Scientist: The target is a metal-sulfur cluster assembly factor from Bacteroidota, possibly just one domain of it: MEIAFNDPRYSDKAIVLTALHNVMDPELFVNIIDLGLVFNIEFKGERTIVITMTFSTRACPLSDSIKMGVRNVLSMAFPEYEVDIIVVWEPEWNFTMLTPEGRKLLGLDR

The starting binder is an antibody Fv: VH: QVQLVQSGAEMKKPGASVKVSCKASGYTFTIQVIHWVRQAPGQGLEWMGWINLLSGITNYAQKFQDWVTMTRDTSINTAYMELRLRSDDTAVYYCARLYLPEGLKVLDDWGQGTLVTVSS VL: DIQMTQSPSFLSASVGDRVTITCRASQGISKKLAWYQQKPGKAPKLLIYAANNLERGVPSRFGGSGSGTEFTLTISSLQPEDFATYYCQQIFSYPRTFGPGTKVEIK

Here is the predicted structure of the unmutated complex.
């Protein structure tokens, strides 16, 4: 996921993106940014961050752990903000969504 | 090339536990998630759960949640499946490696299977 | 949980025959389906992923199709080494579930 250089919230979205590197997919043990699970970061209204994201498998019993991780890291970075998480299933997650680092962590960049 | 070698056949009584090992050999640096699947004699395949060998995080099928414990020893690249046995747990127990062709979570390298026989 | 069924449960065929095996899911699973081959006394072997993609090293006589709830495995010209039990597996959600299998025997 890339943030446009001319985005008026570039600095804030960069902080969000950095914080989200600390949230792990427990099955693959790779952070959700490098897996490409985060599709959008939006600052909405006065004090709301909206994260649009997916998971690598539907009905994962550990998906609540991932969502809690997102809320925790963002509450630390933006303590007076509410965090809304929108889970989407289109497009389906696939390997084209990996960052170069995600490919390396999964052993796919040889 | 990856090869999964499992421990040998076991004969147990109901109420005992069995601990089956699954040692990965060869090149395994891509993804280190092991799934466990069993097959009762003459029956189909039943998924039991997975373990990530790096983190030790597990996910069990609901049916096995209170009966199975999956562990690992990263120093010897080995996964373990321990099961508290009931009389209907006679089966061949397989370990299999998670494989991600195009991001799809399938199983490609399977161990040879471990027969666990439960008899009174 | 997503239940998987297969038909037929058993078929008898001759070398050279075209064989079709059907797998059905209790709900839509997109193309998130795998096929495995298992010979007696052996572990399953992955044949097809994503409903229609052949795994590396699998002969081109194997083919898969389908989406949603109904899927097929086809062997265009059955060979002696293809006599085995074939299992589908949904890879859409957890828990993972397999079909009950289709045993293919020599006529």

Where is the site?

Colleague: Mostly on target loops around Glu27, Arg58 and Trp93, with helical residues such as Phe95 and Leu106 alongside. Binder residues carry VH or VL, unlabelled ones are the target's, and numbering is sequential along each chain. All structures and binding outcomes here are computed, not measured.

Scientist: Say whether VH p.Thr30Arg/p.Leu54Lys raises predicted binding.

Colleague: It does. In CDR-H1, VH Thr30 touches Gly107, while the longer arginine also reaches Lys104 and Leu105, hydrogen bonding to the Lys104 backbone. In CDR-H2, VH Leu54 only grazes Phe29, whereas lysine lies against it. Extra reach may help at either position. This design becomes the parent sequence, the best so far and the basis for the next change.

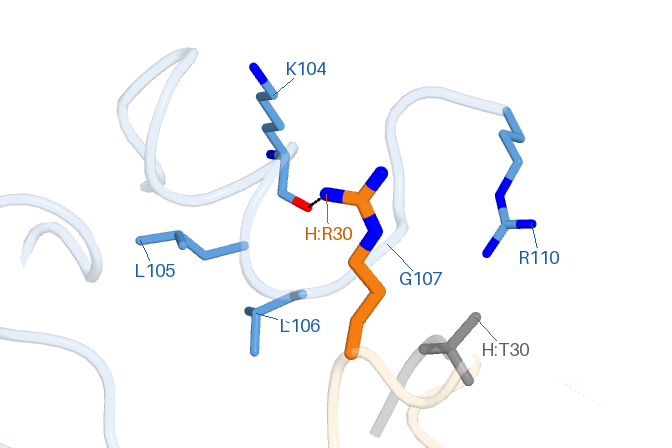
VH p.Thr30Arg near Lys104, Leu105 and Gly107, with the old side chain gray, the new one orange and target residues blue. Only one of the repeated predictions is pictured each time, with dashes for its possible hydrogen bonds; the text goes by what most predictions agree on, which may be fewer bonds.

Scientist: After VH p.Asn59Lys/p.Leu100Val, how well does it bind?

Colleague: Probably far less well, with no reliable placement on the target. VH Asn59 in CDR-H2 just brushes Leu62, but VH Leu100 in CDR-H3 sits among Leu28, Phe95 and Leu106. Valine may be too short for that hydrophobic patch, though the lysine could also hurt.

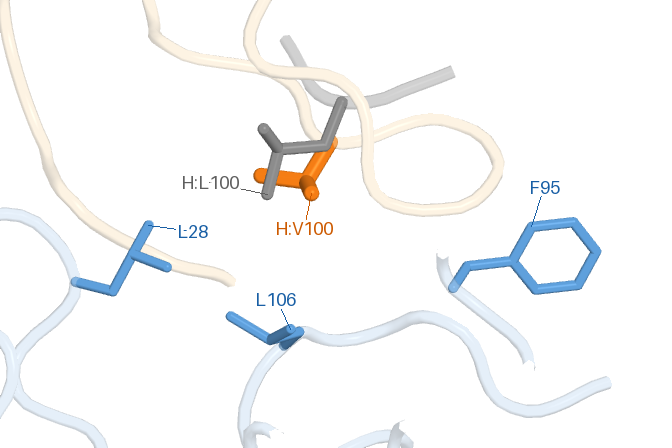
VH p.Leu100Val beside Leu28, Phe95 and Leu106.

Scientist: Is the VH p.Ile57Thr/p.Leu100Phe design predicted to bind worse?

Colleague: Yes, much worse. Threonine keeps the CDR-H2 contact of VH Ile57 with Pro26 but is more polar. VH Phe100 retains Leu28 and Leu106, trading Phe95 for Trp93 and Leu108. The ring may fit poorly, but the contacts alone don't explain the drop.

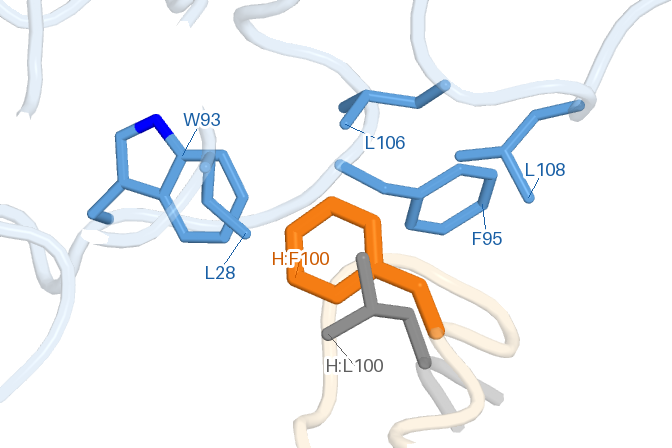
VH p.Leu100Phe with Leu28, Trp93, Phe95, Leu106 and Leu108.

Scientist: Is VL p.Tyr94Trp neutral for binding?

Colleague: No, it's predicted to be detrimental. VL Tyr94 in CDR-L3 hydrogen bonds to Glu27. Tryptophan keeps the backbone bond to Arg58 and swaps Leu62 for Cys60 and Pro61, but loses the Glu27 bond, suggesting the hydroxyl matters. VL Ser30 also loses its bond to Glu92.

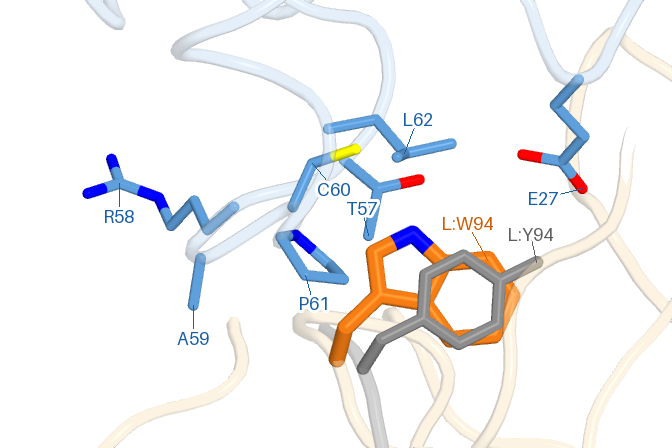
VL p.Tyr94Trp with Glu27 and the stretch from Thr57 to Leu62.

Scientist: Say whether VH p.Lys105Phe raises binding.

Colleague: It does, in the prediction. VH Lys105 in CDR-H3 forms a salt bridge with Glu27 and hydrogen bonds to Ser56 and Thr57. Phenylalanine gives those up, stays against Glu27, Leu28 and Ser56, and gains Trp93. Aromatic packing plausibly outweighs polar bonds that require stripping water from a charge. The parent sequence takes this change.

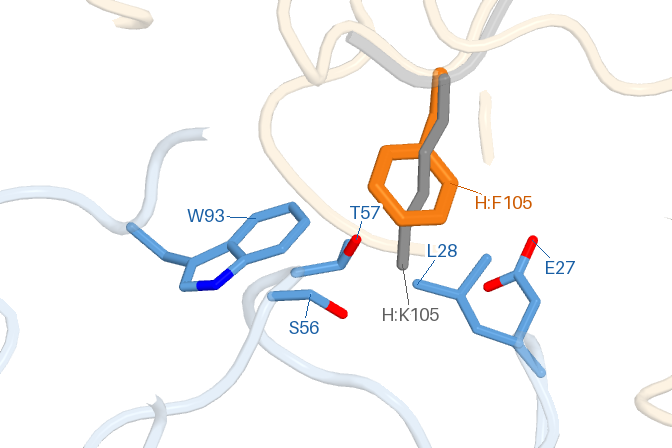
VH p.Lys105Phe among Glu27, Leu28, Ser56, Thr57 and Trp93.

Scientist: How well does it bind after VH p.Arg30Ile/p.Phe105Trp?

Colleague: Probably far less well. VH Ile30 keeps contact with Leu106 and Gly107 but cannot make arginine's bond to the Lys104 backbone. VH Trp105 leaves Leu28, Ser56 and Trp93 and only skims Glu27, so it may be too bulky. Either loss could be responsible, despite a new salt bridge between VL Lys32 and Glu92.

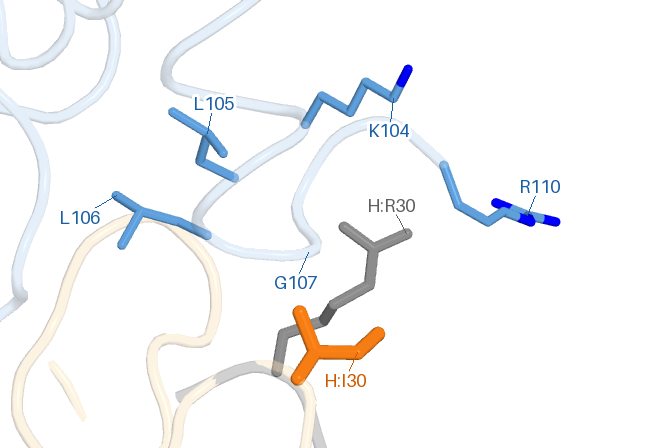
VH p.Arg30Ile near Lys104, Leu106 and Gly107.

Scientist: Is the VH p.Val33Gly/p.Leu100Asn design expected to bind worse?

Colleague: Yes, far worse, and its position on the target is uncertain. VH Val33 in CDR-H1 rests against Glu27, and VH Leu100 against Leu28 and Phe95. Glycine removes one side chain and asparagine puts an amide beside hydrophobic residues, so both may cost packing.

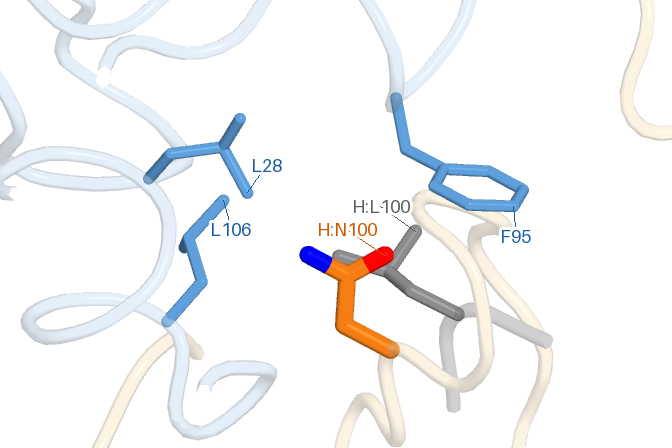
VH p.Leu100Asn beside Leu28, Phe95 and Leu106.

Scientist: Is VH p.Arg30Trp with VL p.Tyr94Asn neutral?

Colleague: No, it's predicted to be severely detrimental, with no dependable complex. Tryptophan lacks the flexible reach of VH Arg30 toward Lys104. Asparagine is probably too short to replace VL Tyr94, which bonds to Glu27 while touching Thr57 and Cys60. The two effects can't be separated.

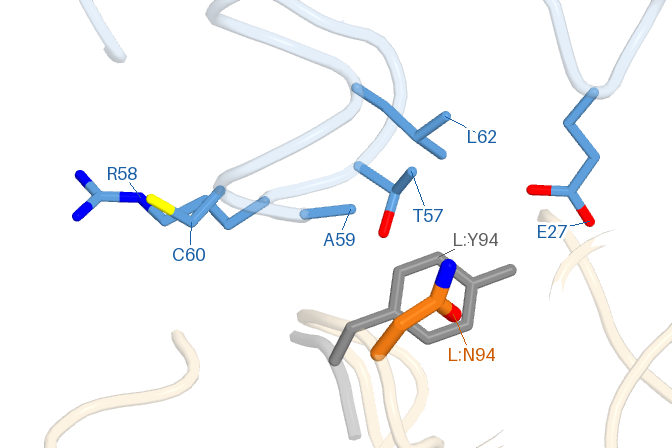
VL p.Tyr94Asn with Glu27, Thr57, Arg58 and Cys60.

Scientist: Say whether VH p.Ser55Tyr with VL p.Tyr94Met raises predicted binding.

Colleague: It doesn't; it lowers it sharply, leaving the binding geometry unresolved. VH Ser55 in CDR-H2 sits against Phe29, where tyrosine may crowd. Methionine is long but lacks the hydroxyl that VL Tyr94 offers Glu27. Either could be the problem.

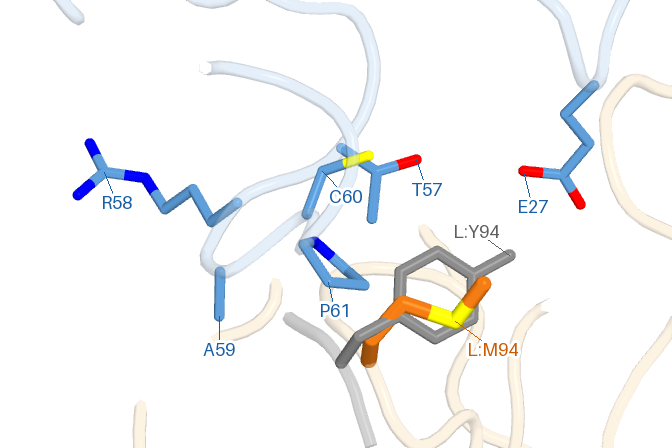
VL p.Tyr94Met with Glu27, Thr57, Arg58 and Cys60.

Scientist: After VH p.Phe29Ser/p.Gly103Ile, how well does it bind?

Colleague: Probably better than before. VH position 29 in CDR-H1 makes no steady target contact with either residue. VH Gly103 in CDR-H3 hardly reaches Trp93 and Phe95, whereas isoleucine nestles against both and Asn94, although VH Leu100 lets go of Phe95 and VH Arg30 of Leu106. Covering that aromatic surface is a plausible reason, but serine could act indirectly. Both changes enter the parent sequence.

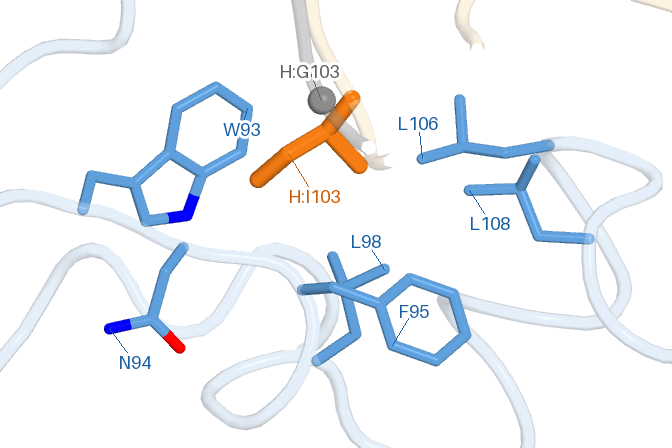
VH p.Gly103Ile beside Trp93, Asn94 and Phe95.

Scientist: Is VH p.Leu98Met with VL p.Lys32Arg predicted to bind worse?

Colleague: Yes, much worse. In CDR-L1, VL Arg32 keeps lysine's salt bridge with Glu92 and adds bonds to the Ser56 and Trp93 backbones. In CDR-H3, VH Met98 touches Glu27 as leucine does. However, Glu27 loses VH Val33 and its hydrogen bond with VH His35, and VH Ile103 slips off Trp93. Those losses may outweigh the new bonds.

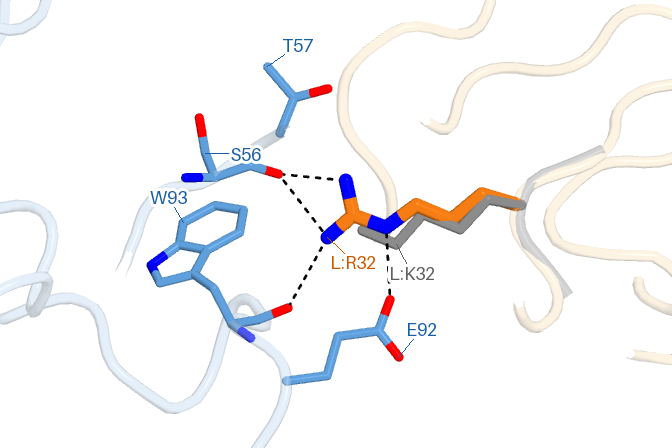
VL p.Lys32Arg with Ser56, Thr57, Glu92 and Trp93.

Scientist: Is VH p.Trp50His a neutral change?

Colleague: No, it's predicted to be very detrimental, with no convincing docked arrangement. VH Trp50 in CDR-H2 spans Pro26, Glu27 and Leu62. The smaller, more polar histidine probably cannot cover that surface.

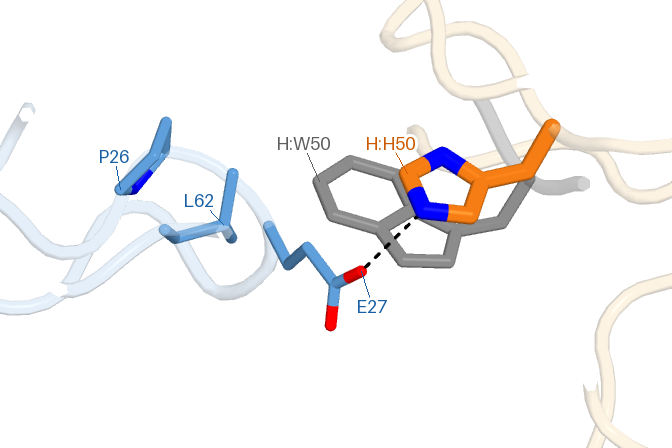
VH p.Trp50His with Pro26, Glu27 and Leu62.

Scientist: Say whether VH p.Leu100Ala/p.Phe105Thr raises binding.

Colleague: It doesn't; predicted binding falls steeply, and no placement is trustworthy. Both parent residues touch Leu28, and VH Phe105 also meets Glu27, Ser56 and Trp93. Shrinking them together likely hollows out the hydrophobic contact.

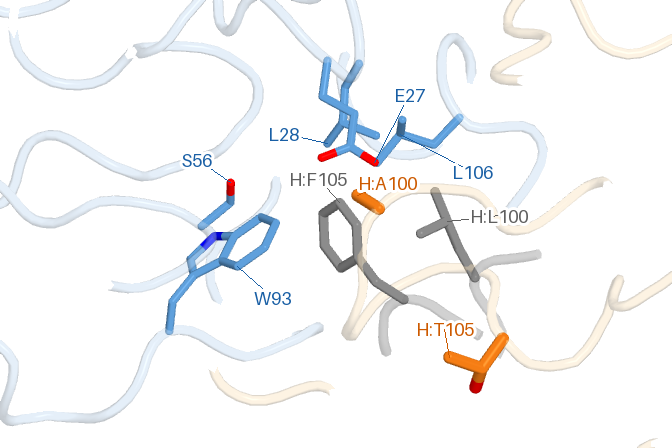
VH p.Leu100Ala/p.Phe105Thr laid onto the parent sequence's pose, with Glu27, Leu28, Ser56, Trp93 and Leu106.

Scientist: How well does it bind after VH p.Glu102Asp?

Colleague: Probably about as well as before. VH Glu102 in CDR-H3 only brushes Phe95, and the shorter aspartate makes no steady contact, while VH Leu100 picks up Leu106. This side chain seems peripheral, and the parent sequence keeps glutamate.

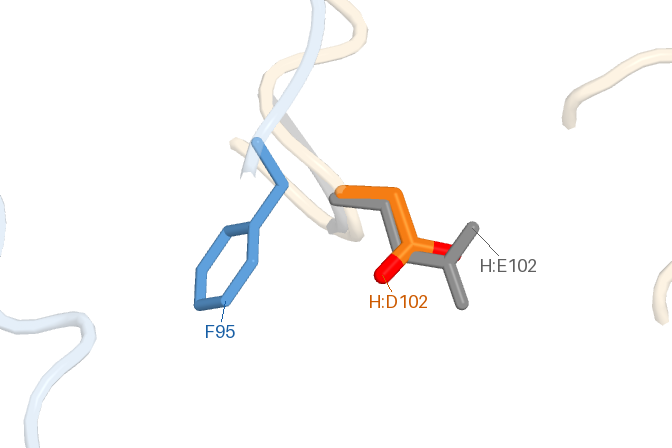
VH p.Glu102Asp near Phe95.

Scientist: Is VH p.Leu100Val on its own expected to bind worse?

Colleague: Yes, far worse. Leucine presses against Leu28, while valine merely grazes Leu28 and Leu108. Being hydrophobic seems insufficient without leucine's length and shape. Valine could therefore account for the earlier drop alongside VH p.Asn59Lys.

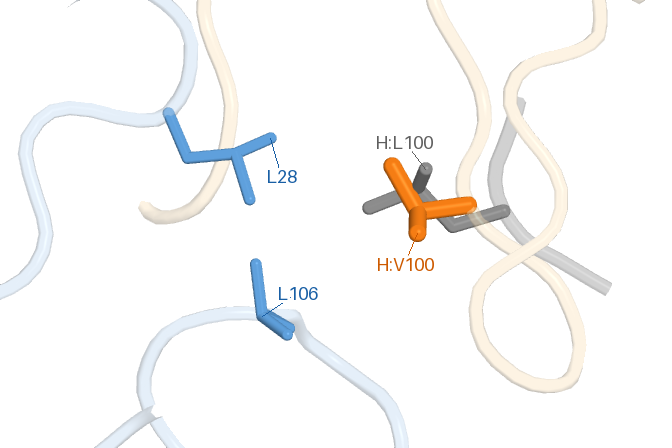
VH p.Leu100Val beside Leu28 and Leu106.

Scientist: Is VH p.Ser55Lys/p.Ile103Val neutral?

Colleague: No, it's predicted to be strongly detrimental. VH Lys55 touches Phe29 as serine does, but VH Val103 loses isoleucine's steady hold on Trp93, Asn94 and Phe95. That points to lost reach, without clearing the lysine.

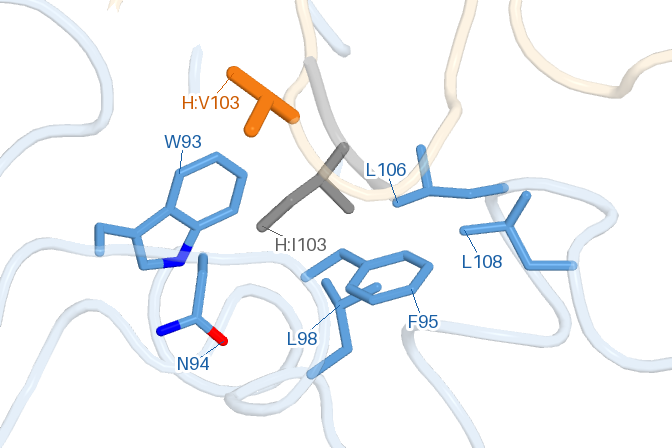
VH p.Ile103Val beside Trp93, Asn94 and Phe95.

Scientist: Say whether VH p.Leu98Met with VL p.Phe92Tyr raises predicted binding.

Colleague: It doesn't; it lowers it greatly. In CDR-L3, VL Tyr92 keeps phenylalanine's packing and backbone bond with Arg58 and adds hydrogen bonds to Arg58 and Thr57. VH Met98 still touches Glu27, yet VH Val33 and VH His35 again lose it, and VH Trp50 leaves Pro26. The repeated disturbance at Glu27 implicates methionine, though it never appears alone.

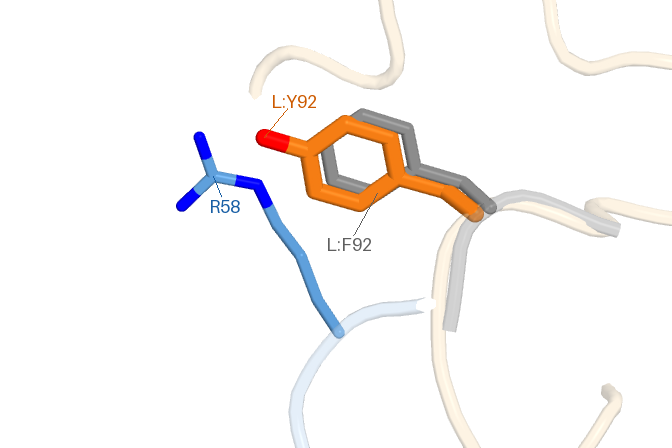
VL p.Phe92Tyr beside Arg58.

Scientist: Which design is best overall?

Colleague: The one with VH p.Phe29Ser/p.Thr30Arg/p.Leu54Lys/p.Gly103Ile/p.Lys105Phe and an unchanged VL: VH: QVQLVQSGAEMKKPGASVKVSCKASGYTSRIQVIHWVRQAPGQGLEWMGWINLKSGITNYAQKFQDWVTMTRDTSINTAYMELRLRSDDTAVYYCARLYLPEILFVLDDWGQGTLVTVSS VL: DIQMTQSPSFLSASVGDRVTITCRASQGISKKLAWYQQKPGKAPKLLIYAANNLERGVPSRFGGSGSGTEFTLTISSLQPEDFATYYCQQIFSYPRTFGPGTKVEIK

It is predicted to bind far better than the start, with moderate confidence in the modelled interface.

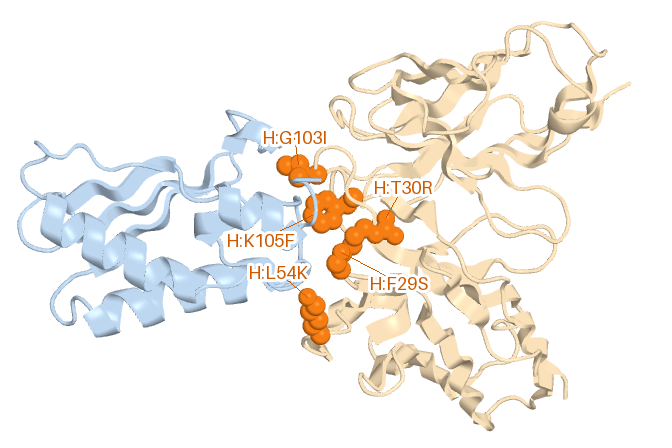
The final complex, with the target pale blue, the binder pale orange and changed side chains as orange spheres.

Scientist: So what does this target want from a binder?

Colleague: The predictions favor a snug surround for Glu27, with hydrogen bonds from VH His35 and VL Tyr94 and packing from VH Val33, VH Leu98 and the broad ring of VH Trp50. Across Leu28, Trp93 and Phe95, they favor well-fitted hydrophobic side chains: VH Leu100, VH Ile103 and VH Phe105. VL Phe92 and VL Tyr94 hold Arg58 through backbone bonds, and VL Lys32 pairs with Glu92. VH Arg30 and VH Lys54 help as a pair, though neither is a steady contact in the final model.

The predictions argue against shortening those hydrophobic residues, replacing VH Trp50 with histidine or dropping the VL Tyr94 hydroxyl. Less certainly, they discourage bulkier rings at VH positions 100 and 105, and gaining hydrogen bonds elsewhere at the expense of the fit around Glu27.